# Side-chain changes in a minibinder for SsrA-binding protein

This site on the SsrA-binding protein of *Coxiella burnetii* poses a mixed chemical problem. Its strands display aromatic and aliphatic side chains, while the surrounding loops and helices offer charges of both signs and polar backbone. A 65-residue helical binder has to cover the oily surface while compensating any polar groups it takes away from water.

Target sequence: MNKQISKKPAQRTIALNKKALHDYYVEQRFEAGLVLEGWEVKSIRAGRVQLRDSYVVFKSGEAWLIGAHLSPLPNVAEYMKADPQSSRKLLLNKREIGKLFGAVQKQGLTVVPLDLHWHKNHVKVEIALAKGKKTHDKRETIKRREWEREKHRVLKSHG

Starting binder: SEREKELYRRLEKIFEETRKKYGKDFTPKDFEKVFRKLMRLLRKFGAVDNSEILALIFRFFASLP

The predicted pose of the binder on its target:
Amino acid sequence: MNKQISKKPAQRTIALNKKALHDYYVEQRFEAGLVLEGWEVKSIRAGRVQLRDSYVVFKSGEAWLIGAHLSPLPNVAEYMKADPQSSRKLLLNKREIGKLFGAVQKQGLTVVPLDLHWHKNHVKVEIALAKGKKTHDKRETIKRREWEREKHRVLKSHG
Amino acid sequence: SEREKELYRRLEKIFEETRKKYGKDFTPKDFEKVFRKLMRLLRKFGAVDNSEILALIFRFFASLP
């Protein structure tokens, strides 16, 4: 039996982003903390988390998890302004943010969350610098040339 | 494809609108609104799993000051 998963104890995983693991080649992984409100921590303890279609974006030297869904417990949702899909600030050092931002800006890579897990009593997210997998089709070369021209036009006009 | 060209036209419009608003009173809530608007657009065109378009969106976000 191989110990290739020894760093992932099953009891400590909160949520997996199975779709991201299927759709992306992972080039590098990073571990980040999250700034969470009390109701968000309670939702996480209750397993009311979805990472599908969530991403990491960068603004003003900070990293943010966007599109993750945390469902408030029923008694919280009515009284508090708990937005299940609110953006959440990630805790990464300045060097890590710079590396991830540069890869997105210059190399066109995407930063995706792979999982949420416990480290002792703290919620952590494993994030990945990743590239989308290609669909392999014998006709793909013709479509790709036209797509690259169209993509280049949009990128040129917007940055 | 005609549908892909329409998607790109709508993306370009949202990007342009976002640039016009950027740096004045653009808040984290405004950023969330733009992202949700983009995801709604992708969902309408069946493109939420299109990693090349997603990379374009995130590169656009990274291009903002």

All structures and binding outcomes here are predictions, with no experimental measurement behind them. Each design is built on and compared with the template, the best design so far.

## Design 1: E12Y, R19K, R36K

The complex bearing E12Y, R19K and R36K is likely looser than the template's. Binder Y12 gains contacts around target W147 and K151, and binder K19 remains beside target H158. Binder K36 keeps the salt bridge to target D83 but loses arginine's hydrogen bond to the Q85 backbone. The pose shifts, and losses may outweigh the added contacts.

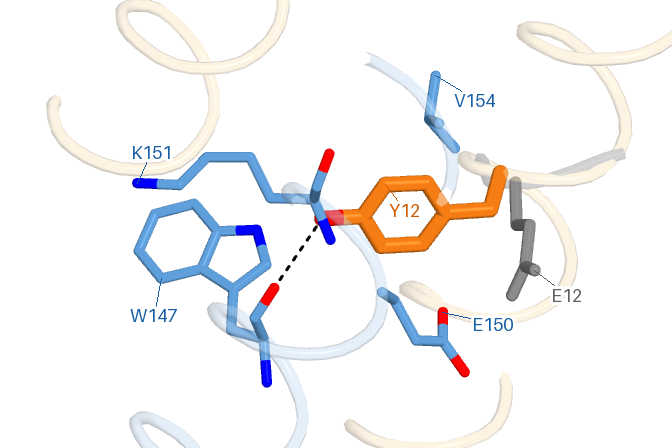
E12Y, with the old binder laid onto the new pose: old side chain gray, new one orange, and target W147, E150, K151 and V154 blue. The close-ups each come from a single predicted structure, whose polar contacts are dashed; the description keeps to bonds found in a majority of the models.

## Design 2: E12R, E32D

What E12R and E32D do, basically, is leave predicted binding as it was. Binder R12 reaches target R153 and V154. The shorter D32 still hydrogen-bonds to target S87, loses the bond to S86, and keeps a negative charge near target D83.

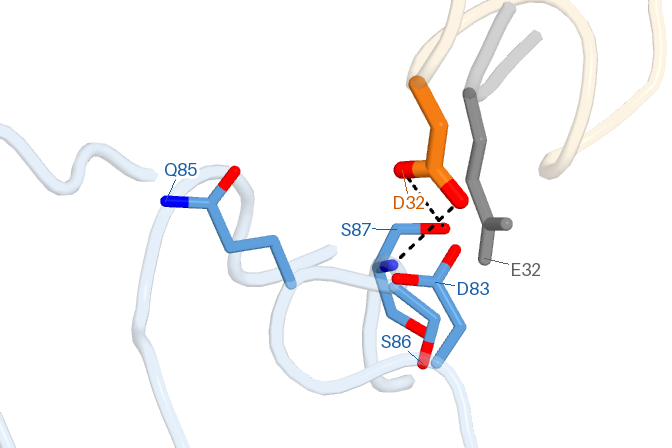
E32D beside target D83, Q85, S86 and S87.

## Design 3: S51P, R59K

Here is the call for S51P and R59K: predicted binding is flat. Proline extends the contact from target Y24 to G132 and K134, while lysine gives up arginine's hydrogen bond to the target Q105 backbone. The effects may cancel.

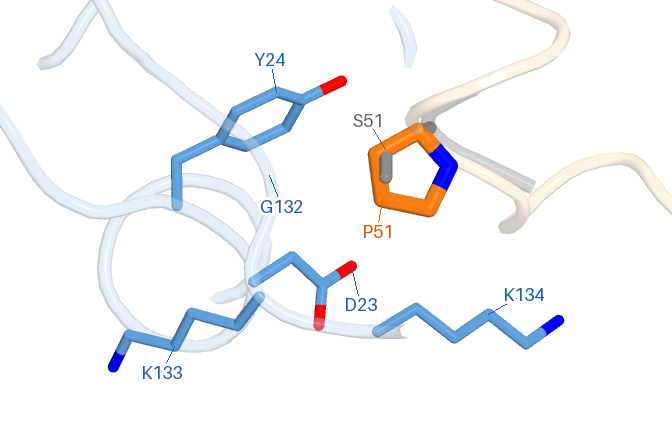
S51P near target Y24, G132 and K134.

## Design 4: Y8I, F61W

With Y8I and F61W, the binder is expected to hold the target just as firmly. Isoleucine meets target E150 as well as W147, and tryptophan spans target V57 and I66. Binder F31 loses its contact with V57, so coverage seems mostly redistributed.

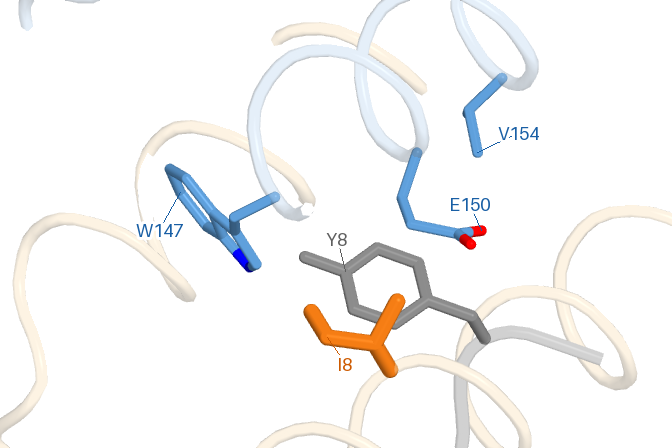
Y8I facing target W147, E150 and V154.

## Design 5: S51T

The complex bearing S51T is likely tighter than the template's. Threonine keeps serine's hydroxyl and its contact with target Y24, and also reaches G132. Its extra methyl plausibly fills a small gap there. Elsewhere, binder F15 meets target V154. S51T enters the template.

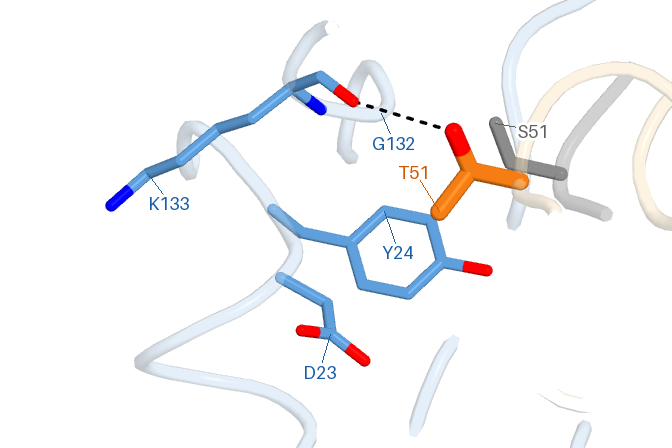
S51T among target D23, Y24, G132 and K133.

## Design 6: K29Y, E52Y, A62V

What K29Y, E52Y and A62V do is reduce predicted binding. Binder position 29 has no stable partner before or after. Y52 forfeits glutamate's salt bridge to target R144 and contact with W147, while V62 adds target V104 to F101 and Q105. The lost charge pair or valine's bulk could explain the shifted pose; neither is isolated.

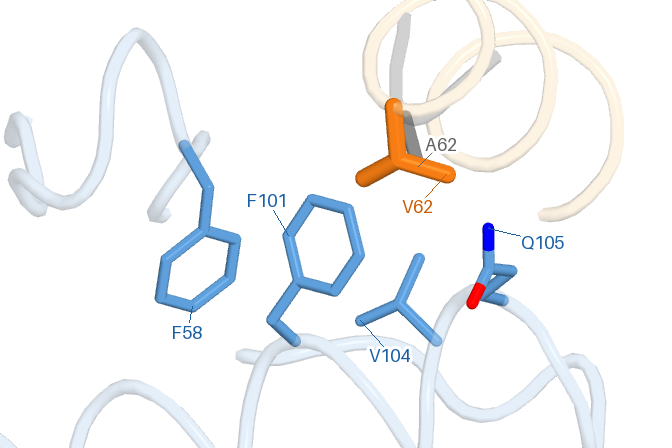
A62V beside target F101, V104 and Q105.

## Design 7: E32Q

The call for E32Q is that modelled binding is flat. Glutamine removes a negative charge near target D83 and trades hydrogen bonds with target S86 and S87 for bonds to the G67 and Q85 backbone. As the pose moves, binder Y8 and F15 lose their contacts, perhaps offsetting the relief.

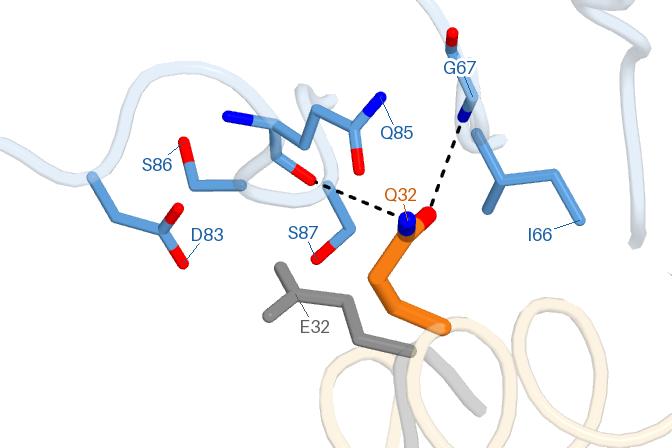
E32Q amid target G67, D83, Q85, S86 and S87.

## Design 8: T51P, F58M, R59K

With T51P, F58M and R59K, the predicted grip is about as firm as before. Proline adds target K134. Methionine retains target Y55 but loses V57 and T110, and lysine drops the bonds to the target Q105 and K106 backbone. New salt bridges to target K138 may compensate.

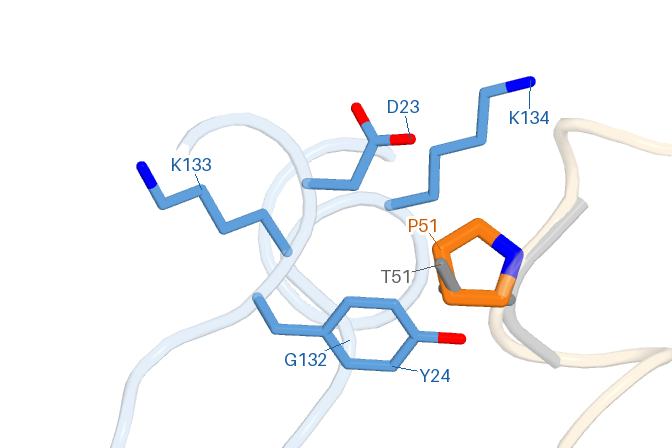
T51P near target Y24, G132 and K134.

## Design 9: F35M, T51S

The complex bearing F35M and T51S is likely far looser than the template's. No reliable pose emerges, so new contacts cannot be read. T51S merely restores the starting serine, which supported a defined interface, so suspicion falls on F35M. A flexible methionine probably cannot replace the rigid ring lying against target Y55 and I66.

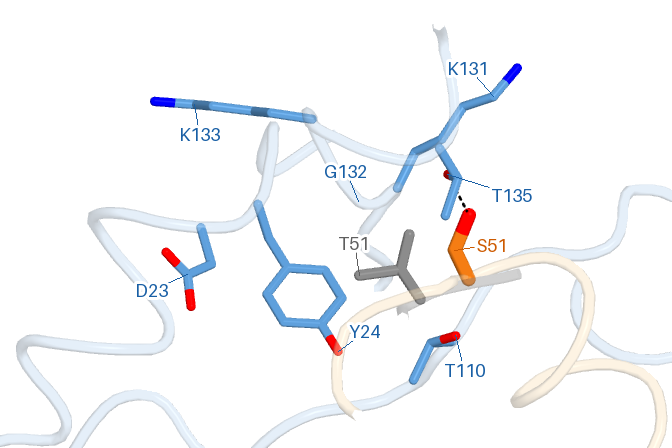
T51S with target D23, Y24, G132 and K133.

## Design 10: Y8E, D49G

Y8E and D49G basically leave computed binding where it was. Binder position 8 lets go of target W147 and E150, and glycine loses the salt bridge to target K19. It also removes an acid near target D23 and D53, so lost attraction and lost repulsion may balance.

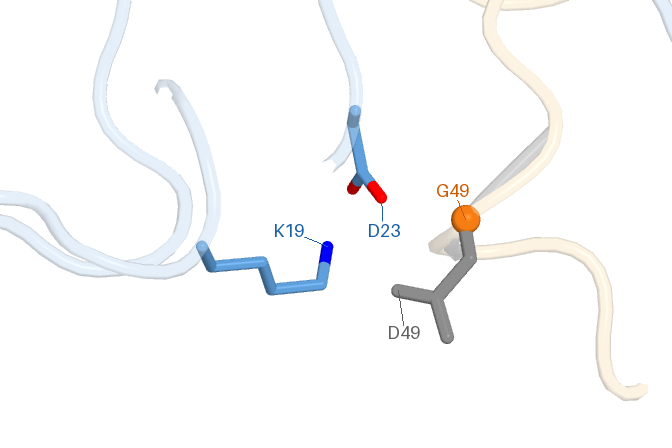
D49G beside target K19 and D23.

## Design 11: E52I, S63T

For E52I and S63T, the prediction is flat binding. In a shifted pose, isoleucine exchanges target R144 and W147 for H136 and R139, while binder position 63 remains peripheral. The R144 salt bridge therefore looks replaceable.

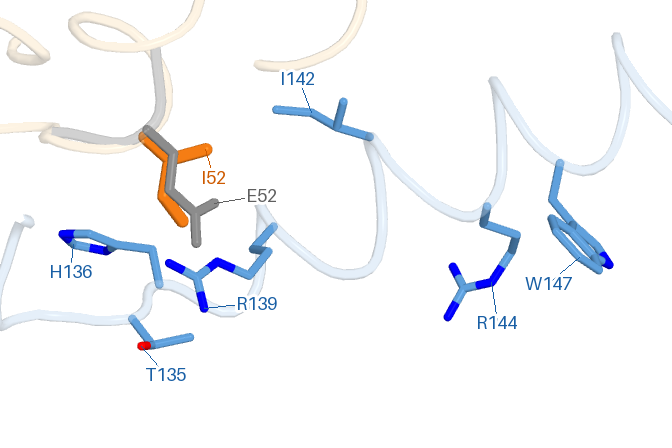
E52I among target H136, R139, R144 and W147.

## Design 12: D49M

With D49M, the binder is predicted to hold the target far less firmly. Methionine loses the salt bridge to target K19 and settles against D23 and Y24. The binder shifts, and its E32 parts from target S86. Since the glycine design tolerates losing that bridge, the likelier problem is a long nonpolar chain in a charged corner.

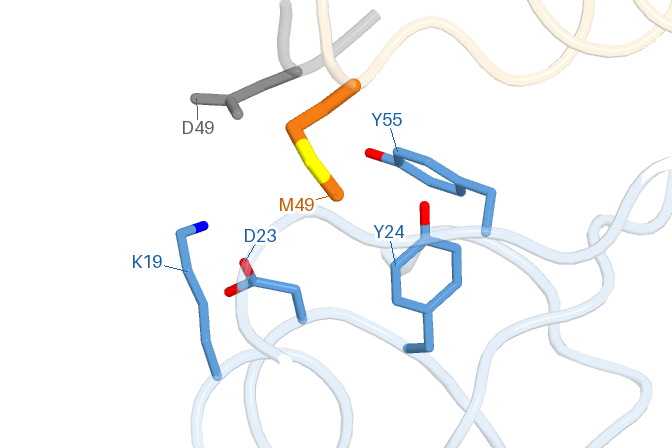
D49M near target K19, D23, Y24 and Y55.

## Design 13: F31M, E32Q, L54M

The complex bearing F31M, E32Q and L54M is likely slightly tighter than the template's. Both methionines keep their predecessors' partners: target V57 and K59 for M31, target Y55 for M54. Binder Q32 again bonds to the target G67 and Q85 backbone, this time with binder Y8 and F15 still engaged. E32Q alone is neutral, so the gain may involve the methionines. All three changes enter the template.

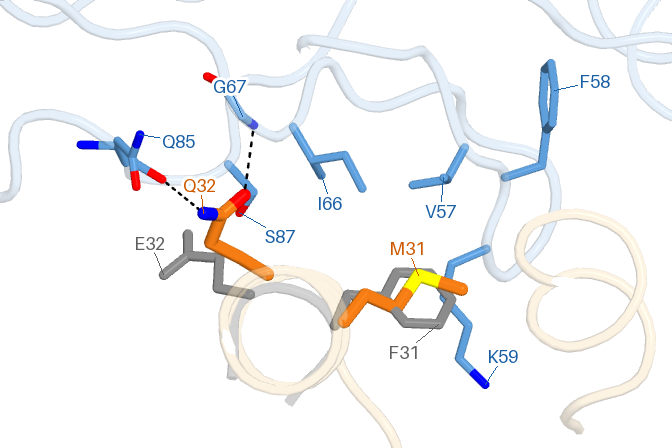
E32Q and F31M with target V57, K59, G67 and Q85.

## Design 14: F58M, P65N

What F58M and P65N do is boost predicted binding. Binder M58 keeps target Y55 and gives up V57 and T110. Where proline offered a backbone hydrogen bond to target K59, asparagine bonds to the backbone of target F58 and S60 and rests against K59 and F101. The backbone of binder K24 and L64 now engages target K59. This polar anchoring plausibly drives the gain, though neither change is tested alone. Both enter the template.

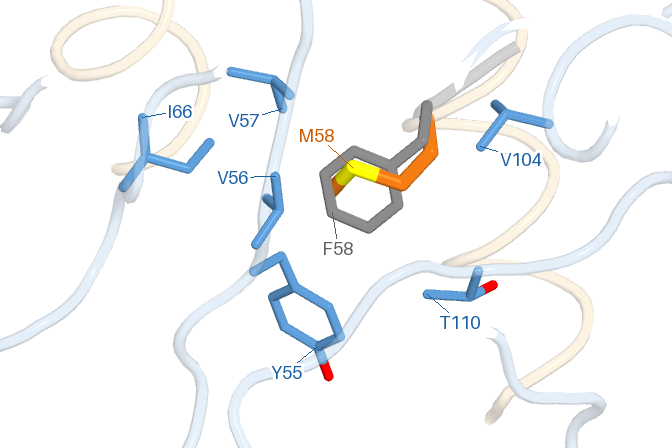
F58M facing target Y55, V57 and T110.

## Design 15: E12T, T51Q

Here the call for E12T and T51Q is flat predicted binding. Binder T12 only grazes the target. Q51 still lies against target Y24 and G132 but loses D23 and the hydrogen bond to the K133 backbone. New bonds from the binder's first helix to target H158 may make up the difference.

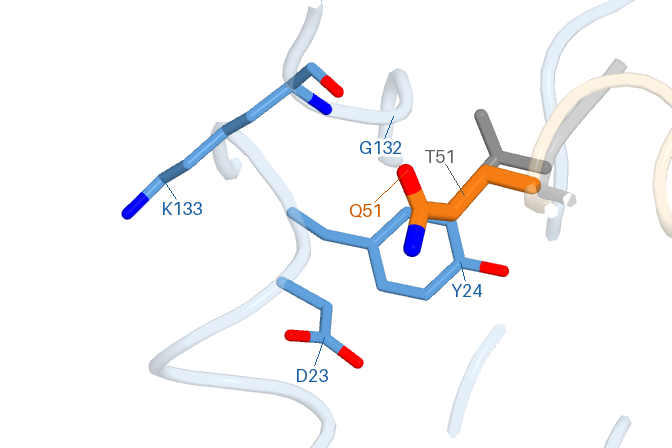
T51Q beside target D23, Y24, G132 and K133.

## Design 16: T51P, M54I

With T51P and M54I, the modelled binder holds the target about as firmly. Proline has no hydroxyl to offer the target K133 backbone, but retains Y24 and G132 and reaches H136 as the pose shifts. Isoleucine preserves the nonpolar contact with target Y55.

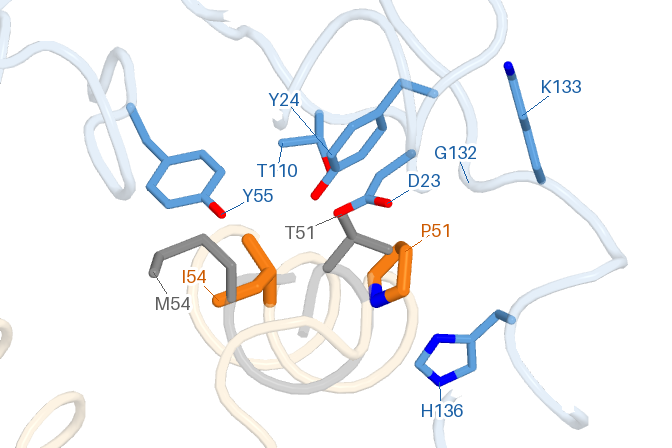
T51P and M54I with target Y24, Y55, G132 and H136.

## The resulting binder

Design 14 is the best overall, carrying F31M, E32Q, S51T, L54M, F58M and P65N. Its predicted binding is far better than the starting binder's.

Final sequence: SEREKELYRRLEKIFEETRKKYGKDFTPKDMQKVFRKLMRLLRKFGAVDNTEIMALIMRFFASLN

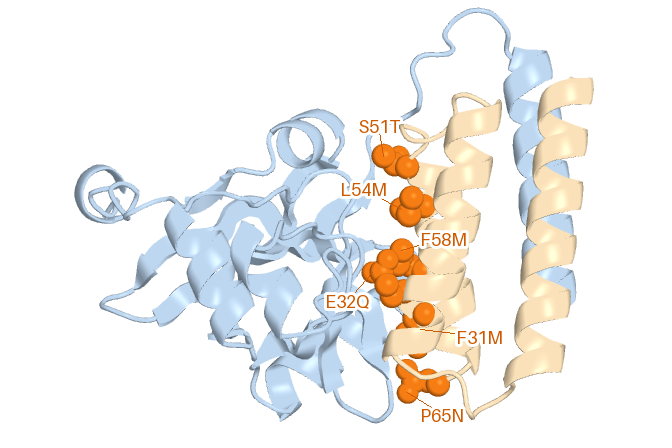
The final complex, with the target pale blue, the binder pale orange and side chains that differ from the start as orange spheres.

## What this target wants

The predictions favor nonpolar cover over target Y55, V57 and I66. Binder position 35 appears to need its phenylalanine ring, whereas 31, 54 and 58 accept methionine, and 61 accepts phenylalanine or tryptophan.

Around that core, they favor neutral polar side chains that reach target backbone: binder T51 at K133, Q32 at G67 and Q85, and N65 at F58 and S60. Only threonine shows a benefit on its own. Binder R36 supplies a charge partner for target D83, while changes at binder positions 8 and 12 appear in no improved design.

The clearest things to avoid are methionine at binder position 35 and, by inference from D49M, nonpolar bulk at 49, where aspartate or glycine is predicted to suit the charged surroundings of target K19 and D23.